User: A loop tryptophan, in a site rich in lysines and arginines, marks this patch of bacterial uroporphyrin-III C-methyltransferase. What suits it in a 63-residue minibinder?

Target: MPVGHEMSDLQRPFLLFTEVGGLAETAPTAIFSVLQRGAVAVTTIHLKRIYDAPSPEDGYRVLVDRVWPRGMTKEKADIDLWAKDIAPSAELRKWFCHDPAKWSDFQKKYREELERNKPALKELMAKAGEKGGRLTLLFGAKDEEHNQAVVLHAFMQSM

Starting binder: QYPYYYYLDGEYYYYDSYYDAREDLEDRRDAIENGDYDYDDDEEDREYYAALYAAIEEEFRNL

Structure prediction before any mutation:
Amino acid sequence: MPVGHEMSDLQRPFLLFTEVGGLAETAPTAIFSVLQRGAVAVTTIHLKRIYDAPSPEDGYRVLVDRVWPRGMTKEKADIDLWAKDIAPSAELRKWFCHDPAKWSDFQKKYREELERNKPALKELMAKAGEKGGRLTLLFGAKDEEHNQAVVLHAFMQSM
Amino acid sequence: QYPYYYYLDGEYYYYDSYYDAREDLEDRRDAIENGDYDYDDDEEDREYYAALYAAIEEEFRNL
Repeated sequence: MPVGHEMSDLQRPFLLFTEVGGLAETAPTAIFSVLQRGAVAVTTIHLKRIYDAPSPEDGYRVLVDRVWPRGMTKEKADIDLWAKDIAPSAELRKWFCHDPAKWSDFQKKYREELERNKPALKELMAKAGEKGGRLTLLFGAKDEEHNQAVVLHAFMQSM
Repeated sequence: QYPYYYYLDGEYYYYDSYYDAREDLEDRRDAIENGDYDYDDDEEDREYYAALYAAIEEEFRNL
């Protein structure tokens, strides 16, 4: 079965008028209509380590590591998409190598890559909207503060 | 159809093109060489990554 990277891949009522029969009073004259606001597809974006247990609340589960995570099977991962193409380039990943001293420069370099890849990010957001409007970006790094998913999350929030 | 593939770490990975399959194998090998995996640097991890590296090299030959 394929585990390759796929980008495509992977009303309310306000008030009801009621009448009480048999009373001497005349029926209430107020009639409510429910103003159903059109559904605004607001996609929320979340971060989660892929090693944490999947939850139905994760919504659309997307792995954003360039390299498949150690010790993770397709079944345990339970991902909807391996978005390898939006992960940092091979060159950038090798240069960063999880070095905290490079974190500031890494963020700038990865944002430049993401700027060039906005069409793919917009497609991802649209897909998440079709799937209920929750997008969870999955990553493998133990450092939950200094990894590519944090940068991607901030970038997508500002789009 | 996914005619290009490799078998690694108990899983098959399938691709539409030779280039994509090769790129993914290269990424995996580079991750080991660069120490990109979060590991405890004990004997079991070193043995695991050495075996994984050798398996990746074999899959290059089979690709």

Model: All structures and outcomes here are computed, from predictions of the complex and its interface, rather than measured. Each trial is compared with the baseline, the best design so far. Residues are the binder's unless marked as the target's.

User: The first trial combines D9K, E11S and E23A. Loop residue D9 grazes target G71, and E23 in helix 1 forms a salt bridge with target R66. E11, on strand 2, rests against target T73 and K74 and hydrogen-bonds to that lysine's backbone. What happens?

Model: A large predicted loss, with no reliable placement of the binder. Removing acids and adding a lysine probably suits this basic site badly, though no substitution is isolated.

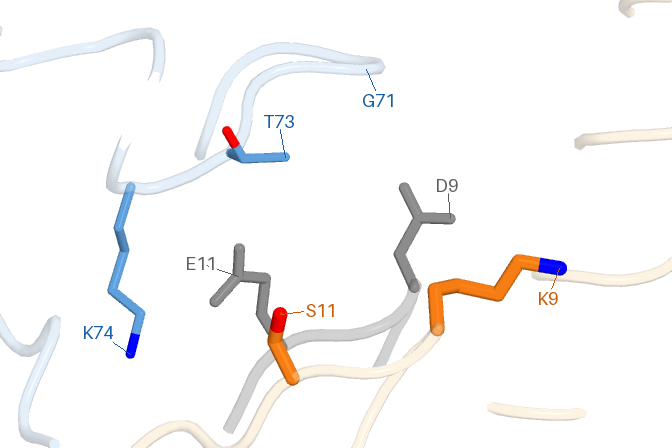
E11S and D9K near target G71, T73 and K74, with old side chains gray, new ones orange and target residues blue. The close-ups each come from a single predicted structure, whose polar contacts are dashed; some don't hold up in repeat predictions, and the text doesn't count them.

User: What about E11A alone, at that contact with target T73 and K74?

Model: It is a far poorer predicted binder, again without a dependable pose. Alanine could still make a backbone bond, so the glutamate's charge or packing seems to matter.

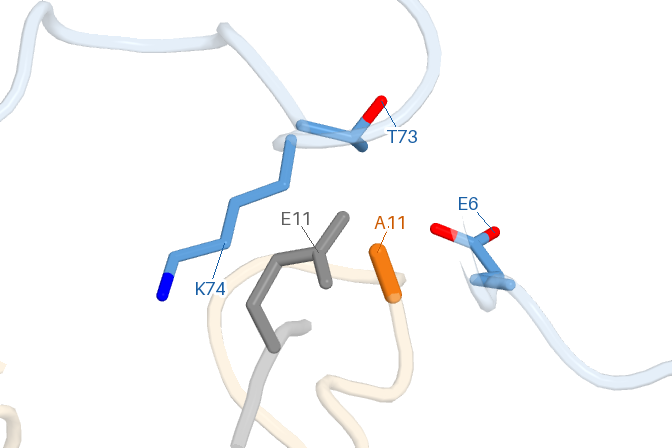
E11A with target E6, T73 and K74.

User: And E11Y, Y14I, Y15T and Y49Q? On strand 2, E11 meets target T73 and K74, Y14 has no lasting contact, and Y15 brushes target W82. Y49 in helix 2 lies against target R70.

Model: This badly underperforms in silico, and its docking is uncertain. Losing the acid at 11 could suffice, although the three replaced tyrosines may count too.

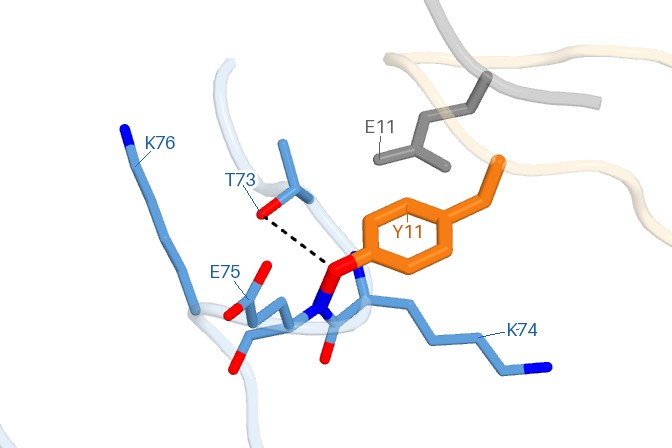
E11Y with target T73, K74, E75 and K76.

User: Suppose E11Y comes with Y37V instead, changing a loop tyrosine that leans on target V67?

Model: The pair is expected to reduce affinity sharply, and no clear binding mode emerges. This also fits a need for an acid near target K74, though Y37V's share is unknown.

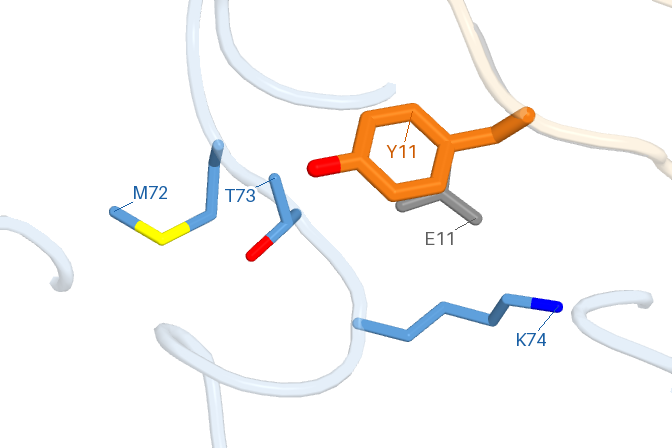
E11Y beside target M72, T73 and K74.

User: Next are Y12I, Y15S, R28G and D45H. Strand residues Y12 and Y15 skim target K74 and W82 respectively, and R28 in helix 1 skims target V67, W68 and W82. D45 in helix 2 pairs with target R70.

Model: The predicted loss is large, with no trustworthy pose. Glycine may destabilize the helix, and histidine removes a negative charge, but these effects cannot be separated.

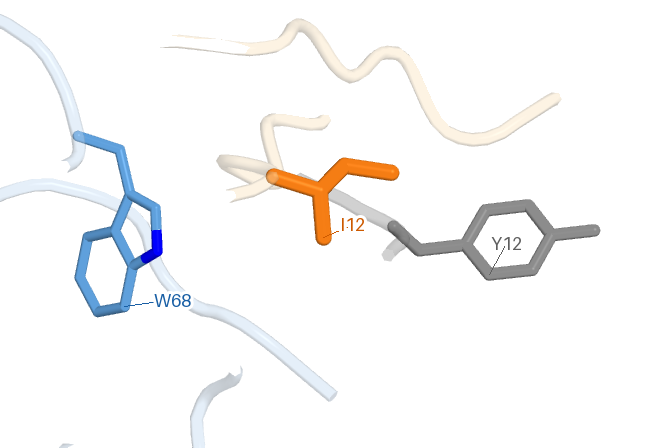
Y12I with target W68.

User: What does E11D do, shortening the side chain against target T73 and K74?

Model: It gives a better predicted binder, which replaces the starting design as the baseline. D11 keeps the packing and backbone bond and adds a salt bridge to target K74. Elsewhere, D9 bonds to the backbone of target G71, while Y13 bonds to target W68 and R28 packs against that ring. Being one methylene shorter apparently positions the carboxylate better and lets the strand settle.

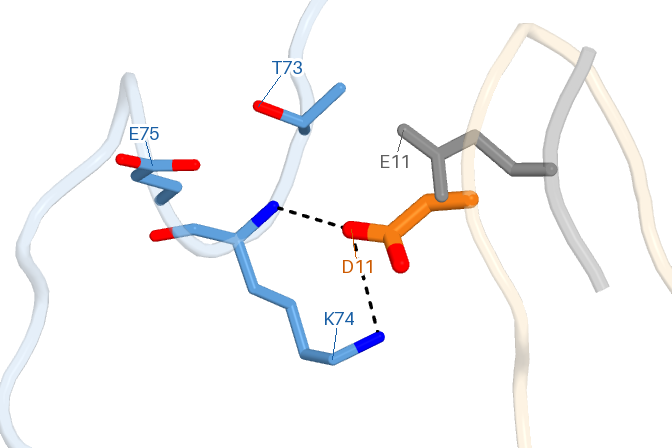
E11D with target T73, K74 and E75.

User: How about Y6F with N34F? Y6 on strand 1 has no regular partner, and N34 in helix 1 just reaches target K94 and C97.

Model: A predicted gain, and both carry forward. F34 lies against target K94, while F6 stays off the interface. D24 and R28 lose their packing on target K84 and W68 respectively, and D36 loses a backbone bond to target H98. A ring covering the lysine's hydrocarbon stem may outweigh that, though Y6F could contribute.

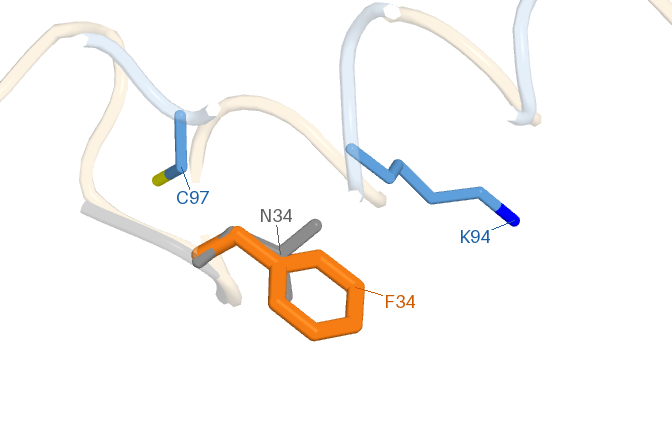
N34F with target K94 and C97.

User: Then D11E, D16S, F34N and F60M? D11 pairs with target K74 and F34 covers target K94. Loop residue D16 and helix 2 residue F60 make no consistent contact.

Model: This underperforms in silico and is dropped. The salt bridge to target K74 goes, as does D9's bond to target G71, and N34 only grazes its neighbors. Undoing those contacts is the likeliest cause.

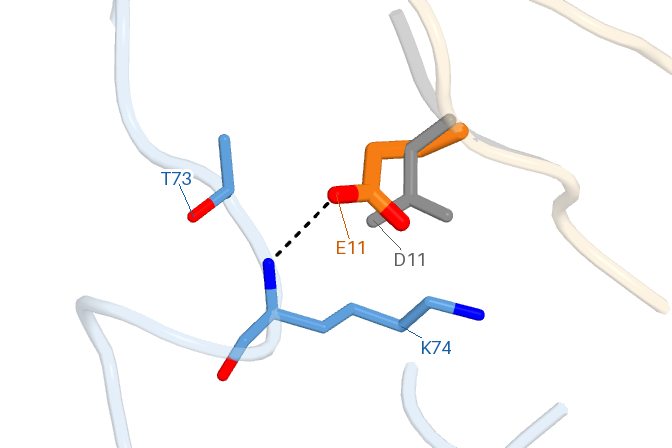
D11E with target T73 and K74.

User: Consider Y13F, D42T, D45N and A54E. Y13 on strand 2 packs against and hydrogen-bonds to target W68, and D45 pairs with target R70. D42 in a loop and A54 in helix 2 lack stable contacts.

Model: The set is expected to enhance affinity and becomes the baseline. F13 nestles against target W68 and W82, and N45 holds target R70 by a hydrogen bond. D36 regains its backbone bond to target H98, and D38 meets target K142. The tryptophans plausibly prefer a ring without a polar hydroxyl, but the credit belongs to the group.

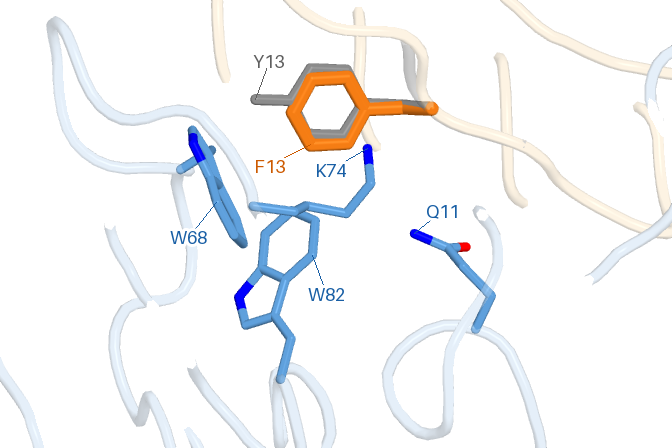
Y13F with target Q11, W68, K74 and W82.

User: What of the loop substitutions Y2E, G10L and G35N? Y2 rests on target M7, while G10 and G35 lightly touch target T73 and H98 respectively.

Model: Predicted binding is essentially unchanged, so the baseline stays. L10 meets target G71, D36 gains a bond to target H98, and Y37 reaches target R70, but packing on target M7 and K142 disappears. N35 remains marginal. The exchanges may simply cancel.

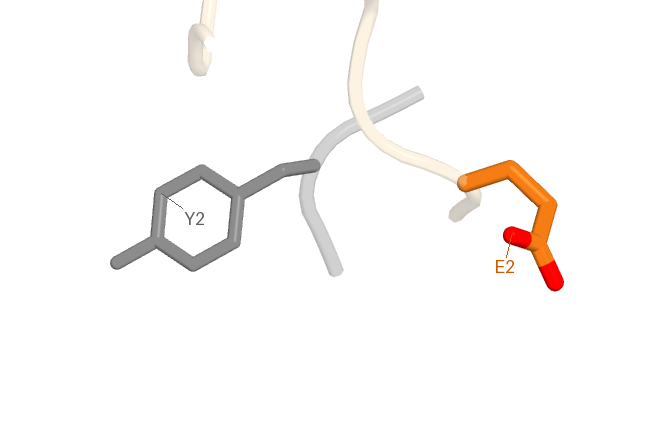
The binder's Y2E substitution.

User: And the reversals D11E, F13Y and N45D? At present D11 pairs with target K74, F13 contacts target W68 and W82, and N45 bonds to target R70.

Model: Together they make a much poorer predicted binder. E11 lacks the salt bridge, and Y13 exchanges target W82 for K74. D45 recovers its salt bridge without rescuing the design, which suggests that fit along strand 2 matters more than that charge pair.

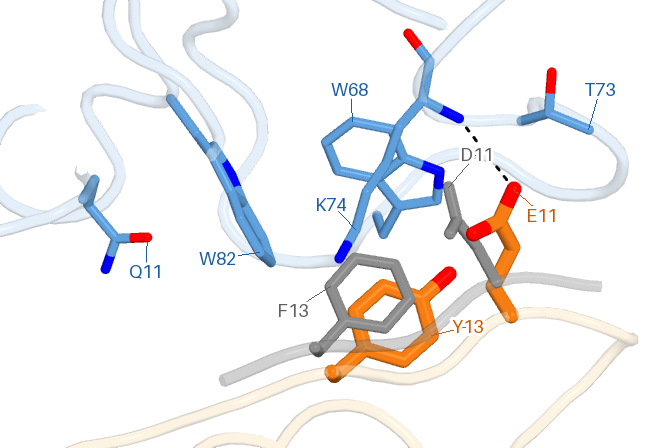
F13Y and D11E with target W68, T73, K74 and W82.

User: How do P3I and D24Y fare? Loop residue P3 has no firm contact, and D24 in helix 1 forms a salt bridge with target K84.

Model: They bring a large predicted loss. The binder shifts, and Y24 lies against target W82 instead. Aromatic packing seems a poor exchange for the charge pair, although removing proline could also alter the loop.

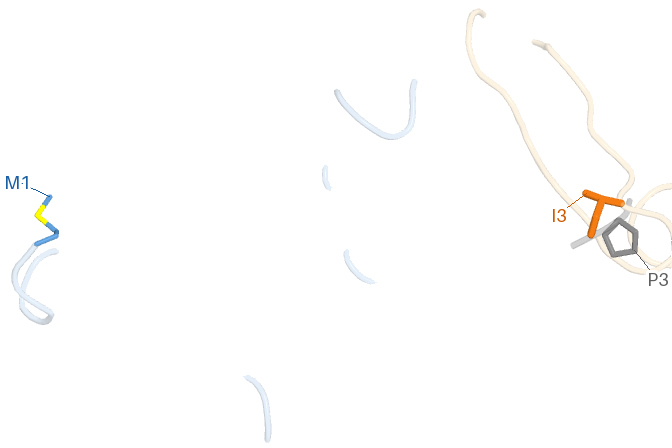
P3I with target M1.

User: What about Y14F and D27E? Y14 now rests on target M7. D27 in helix 1 packs against target R66 and pairs with both it and target K84.

Model: These are expected to reduce affinity. F14 only brushes target E6. E27 keeps its salt bridges and reaches target A90, but D24 parts from target K84 and D36 stops packing against target R93. The longer acid may upset its neighbors, or the lost methionine contact may be responsible.

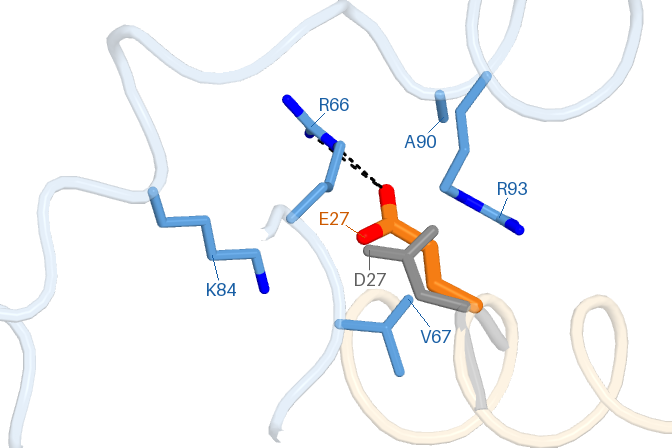
D27E with target R66, V67, K84, A90 and R93.

User: Take Y15V, R28K and Y49L. Y15 skims target M7 and W82, and R28 skims target V67, W68 and W82. Y49 both packs against and hydrogen-bonds to target R70.

Model: The variant falls far behind in silico and cannot be placed reliably. Leucine lacks the ring and hydroxyl that suit arginine, which is one possible cause. Y15 and R28 might also support the binder's fold.

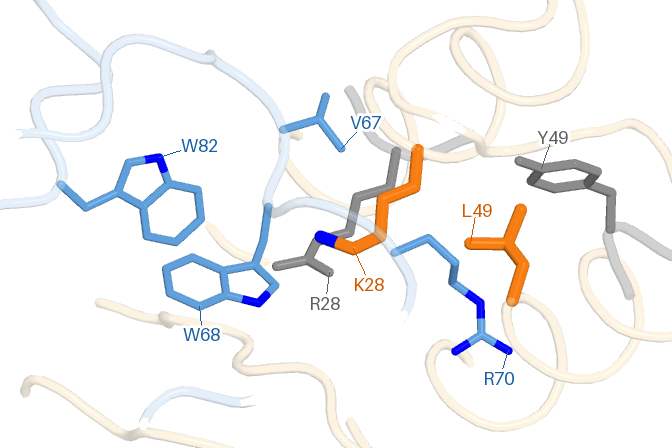
R28K and Y49L with target V67, W68, R70 and W82.

User: And E47A, E57L and F60M, all in helix 2 and none in sustained contact with the target?

Model: This outperforms the baseline in silico and takes its place. The new residues also stay off the interface, while A31 loosens from target V67 and D36 loses its backbone bond to target H98. The contacts do not explain the gain.

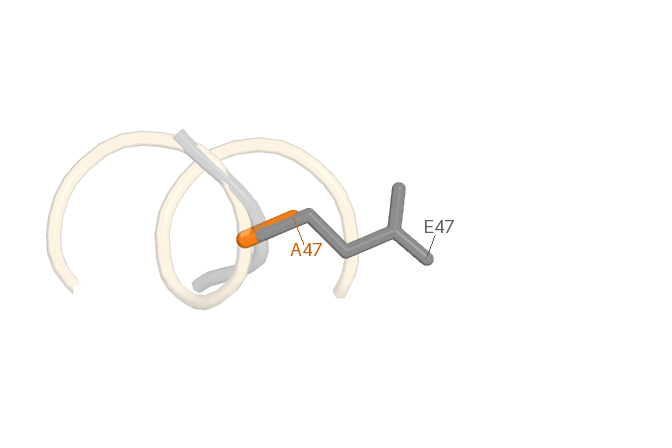
The binder's E47A substitution.

User: What follows from D11Y with Y48Q? D11 holds target T73 and K74, and Y48 in helix 2 lies against target R70.

Model: A steep predicted loss. In a shifted pose, Y11 merely packs against target K74, and Q48 makes a backbone bond with target R70. Y37 gains packing on target V67 and R70, but Y12 and D38 lose their backbone bonds to target K74 and K142 respectively. Removing the acid at 11 is again a likely cause.

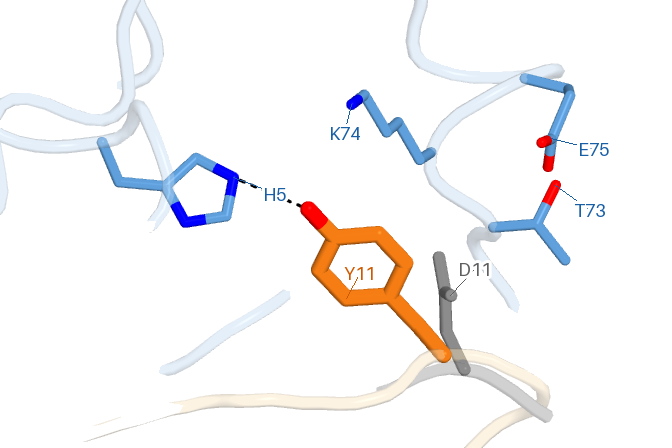
D11Y with target H5, T73, K74 and E75.

User: And Y48F alone, at that contact with target R70?

Model: It is about level in silico and is not kept. F48 packs there too, joined by Y49. D36 regains its backbone bond to target H98 as D38 loses its own to target K142. The hydroxyl at 48 appears dispensable.

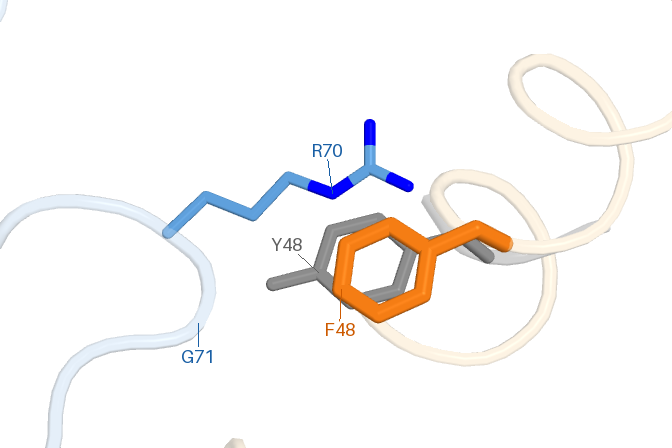
Y48F with target R70 and G71.

User: How about F13N and A31P? F13 sits against target W68 and W82, and A31 in helix 1 grazes target V67 and R93.

Model: Affinity is expected to fall greatly, and no convincing complex forms. Asparagine offers the tryptophans little nonpolar surface, and proline can break a helix, so either could be responsible.

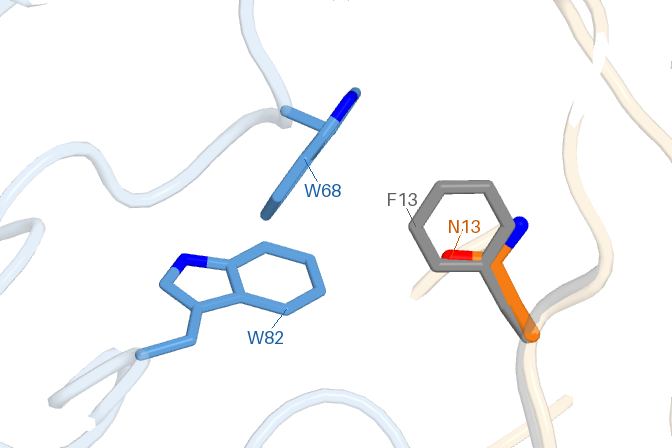
F13N with target W68 and W82.

User: What about Q1N, R28I, Y37I and Y48F? Loop residues Q1 and Y37 have no persistent contact here. R28 skims target V67, W68 and W82, and Y48 rests on target R70.

Model: This is a far poorer predicted binder. I28 and I37 gather on target V67, F48 keeps its contact, and the binder moves. D9 now pairs with target R70 and F13 touches target K74, but the salt bridges from D11 to target K74 and D27 to target K84 break, along with D38's backbone bond to target K142. Since Y48F alone is neutral, the isoleucines may be drawing the binder away from its polar anchors.

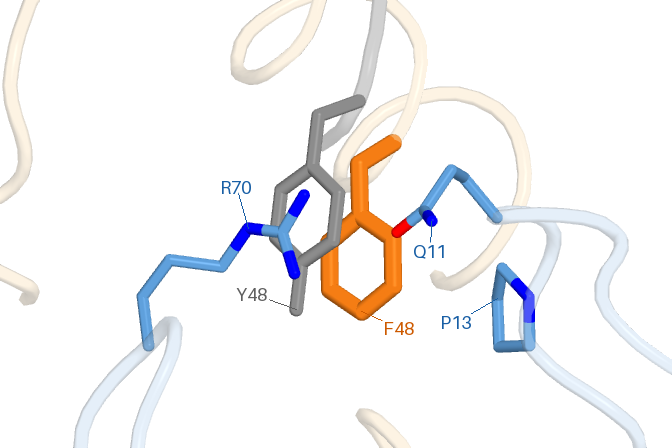
Y48F with target Q11, P13 and R70.

User: Which design is best overall?

Model: The one carrying Y6F, E11D, Y13F, N34F, D42T, D45N, E47A, A54E, E57L and F60M. It is a far better predicted binder than the start, with a confidently modelled interface.

Final binder: QYPYYFYLDGDYFYYDSYYDAREDLEDRRDAIEFGDYDYDDTEENRAYYAALYEAILEEMRNL

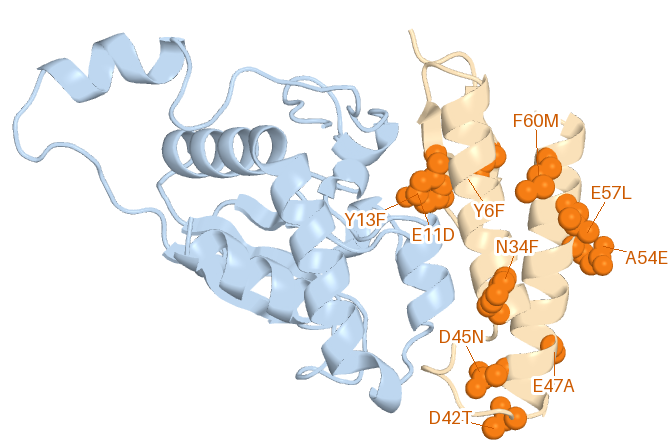
The final complex, with the target pale blue, the binder pale orange and side chains that differ from the start as orange spheres.

User: So what does this target want from a binder?

Model: The predictions favor well-placed acids supported by aromatic packing. The clearest preference is aspartate at 11, pairing with target K74, flanked by backbone bonds from D9 to target G71 and Y12 to target K74. Along helix 1, E23, D24 and D27 engage the target's R66 and K84, and D30 pairs with target K94.

Phenylalanine appears to suit position 13, against target W68 and W82, and position 34, against target K94, though both come from grouped substitutions. Target R70 takes packing from Y39 and either tyrosine or phenylalanine at 48, plus hydrogen bonds from N45 and Y49. D38 holds target K142.

The predictions disfavor removing the acid at 11. On the less certain evidence of combined substitutions, they also disfavor stripping or lengthening the helix 1 acids, losing the rings at 13 or 49, putting glycine or proline in helix 1, and adding hydrophobic contacts at the expense of salt bridges.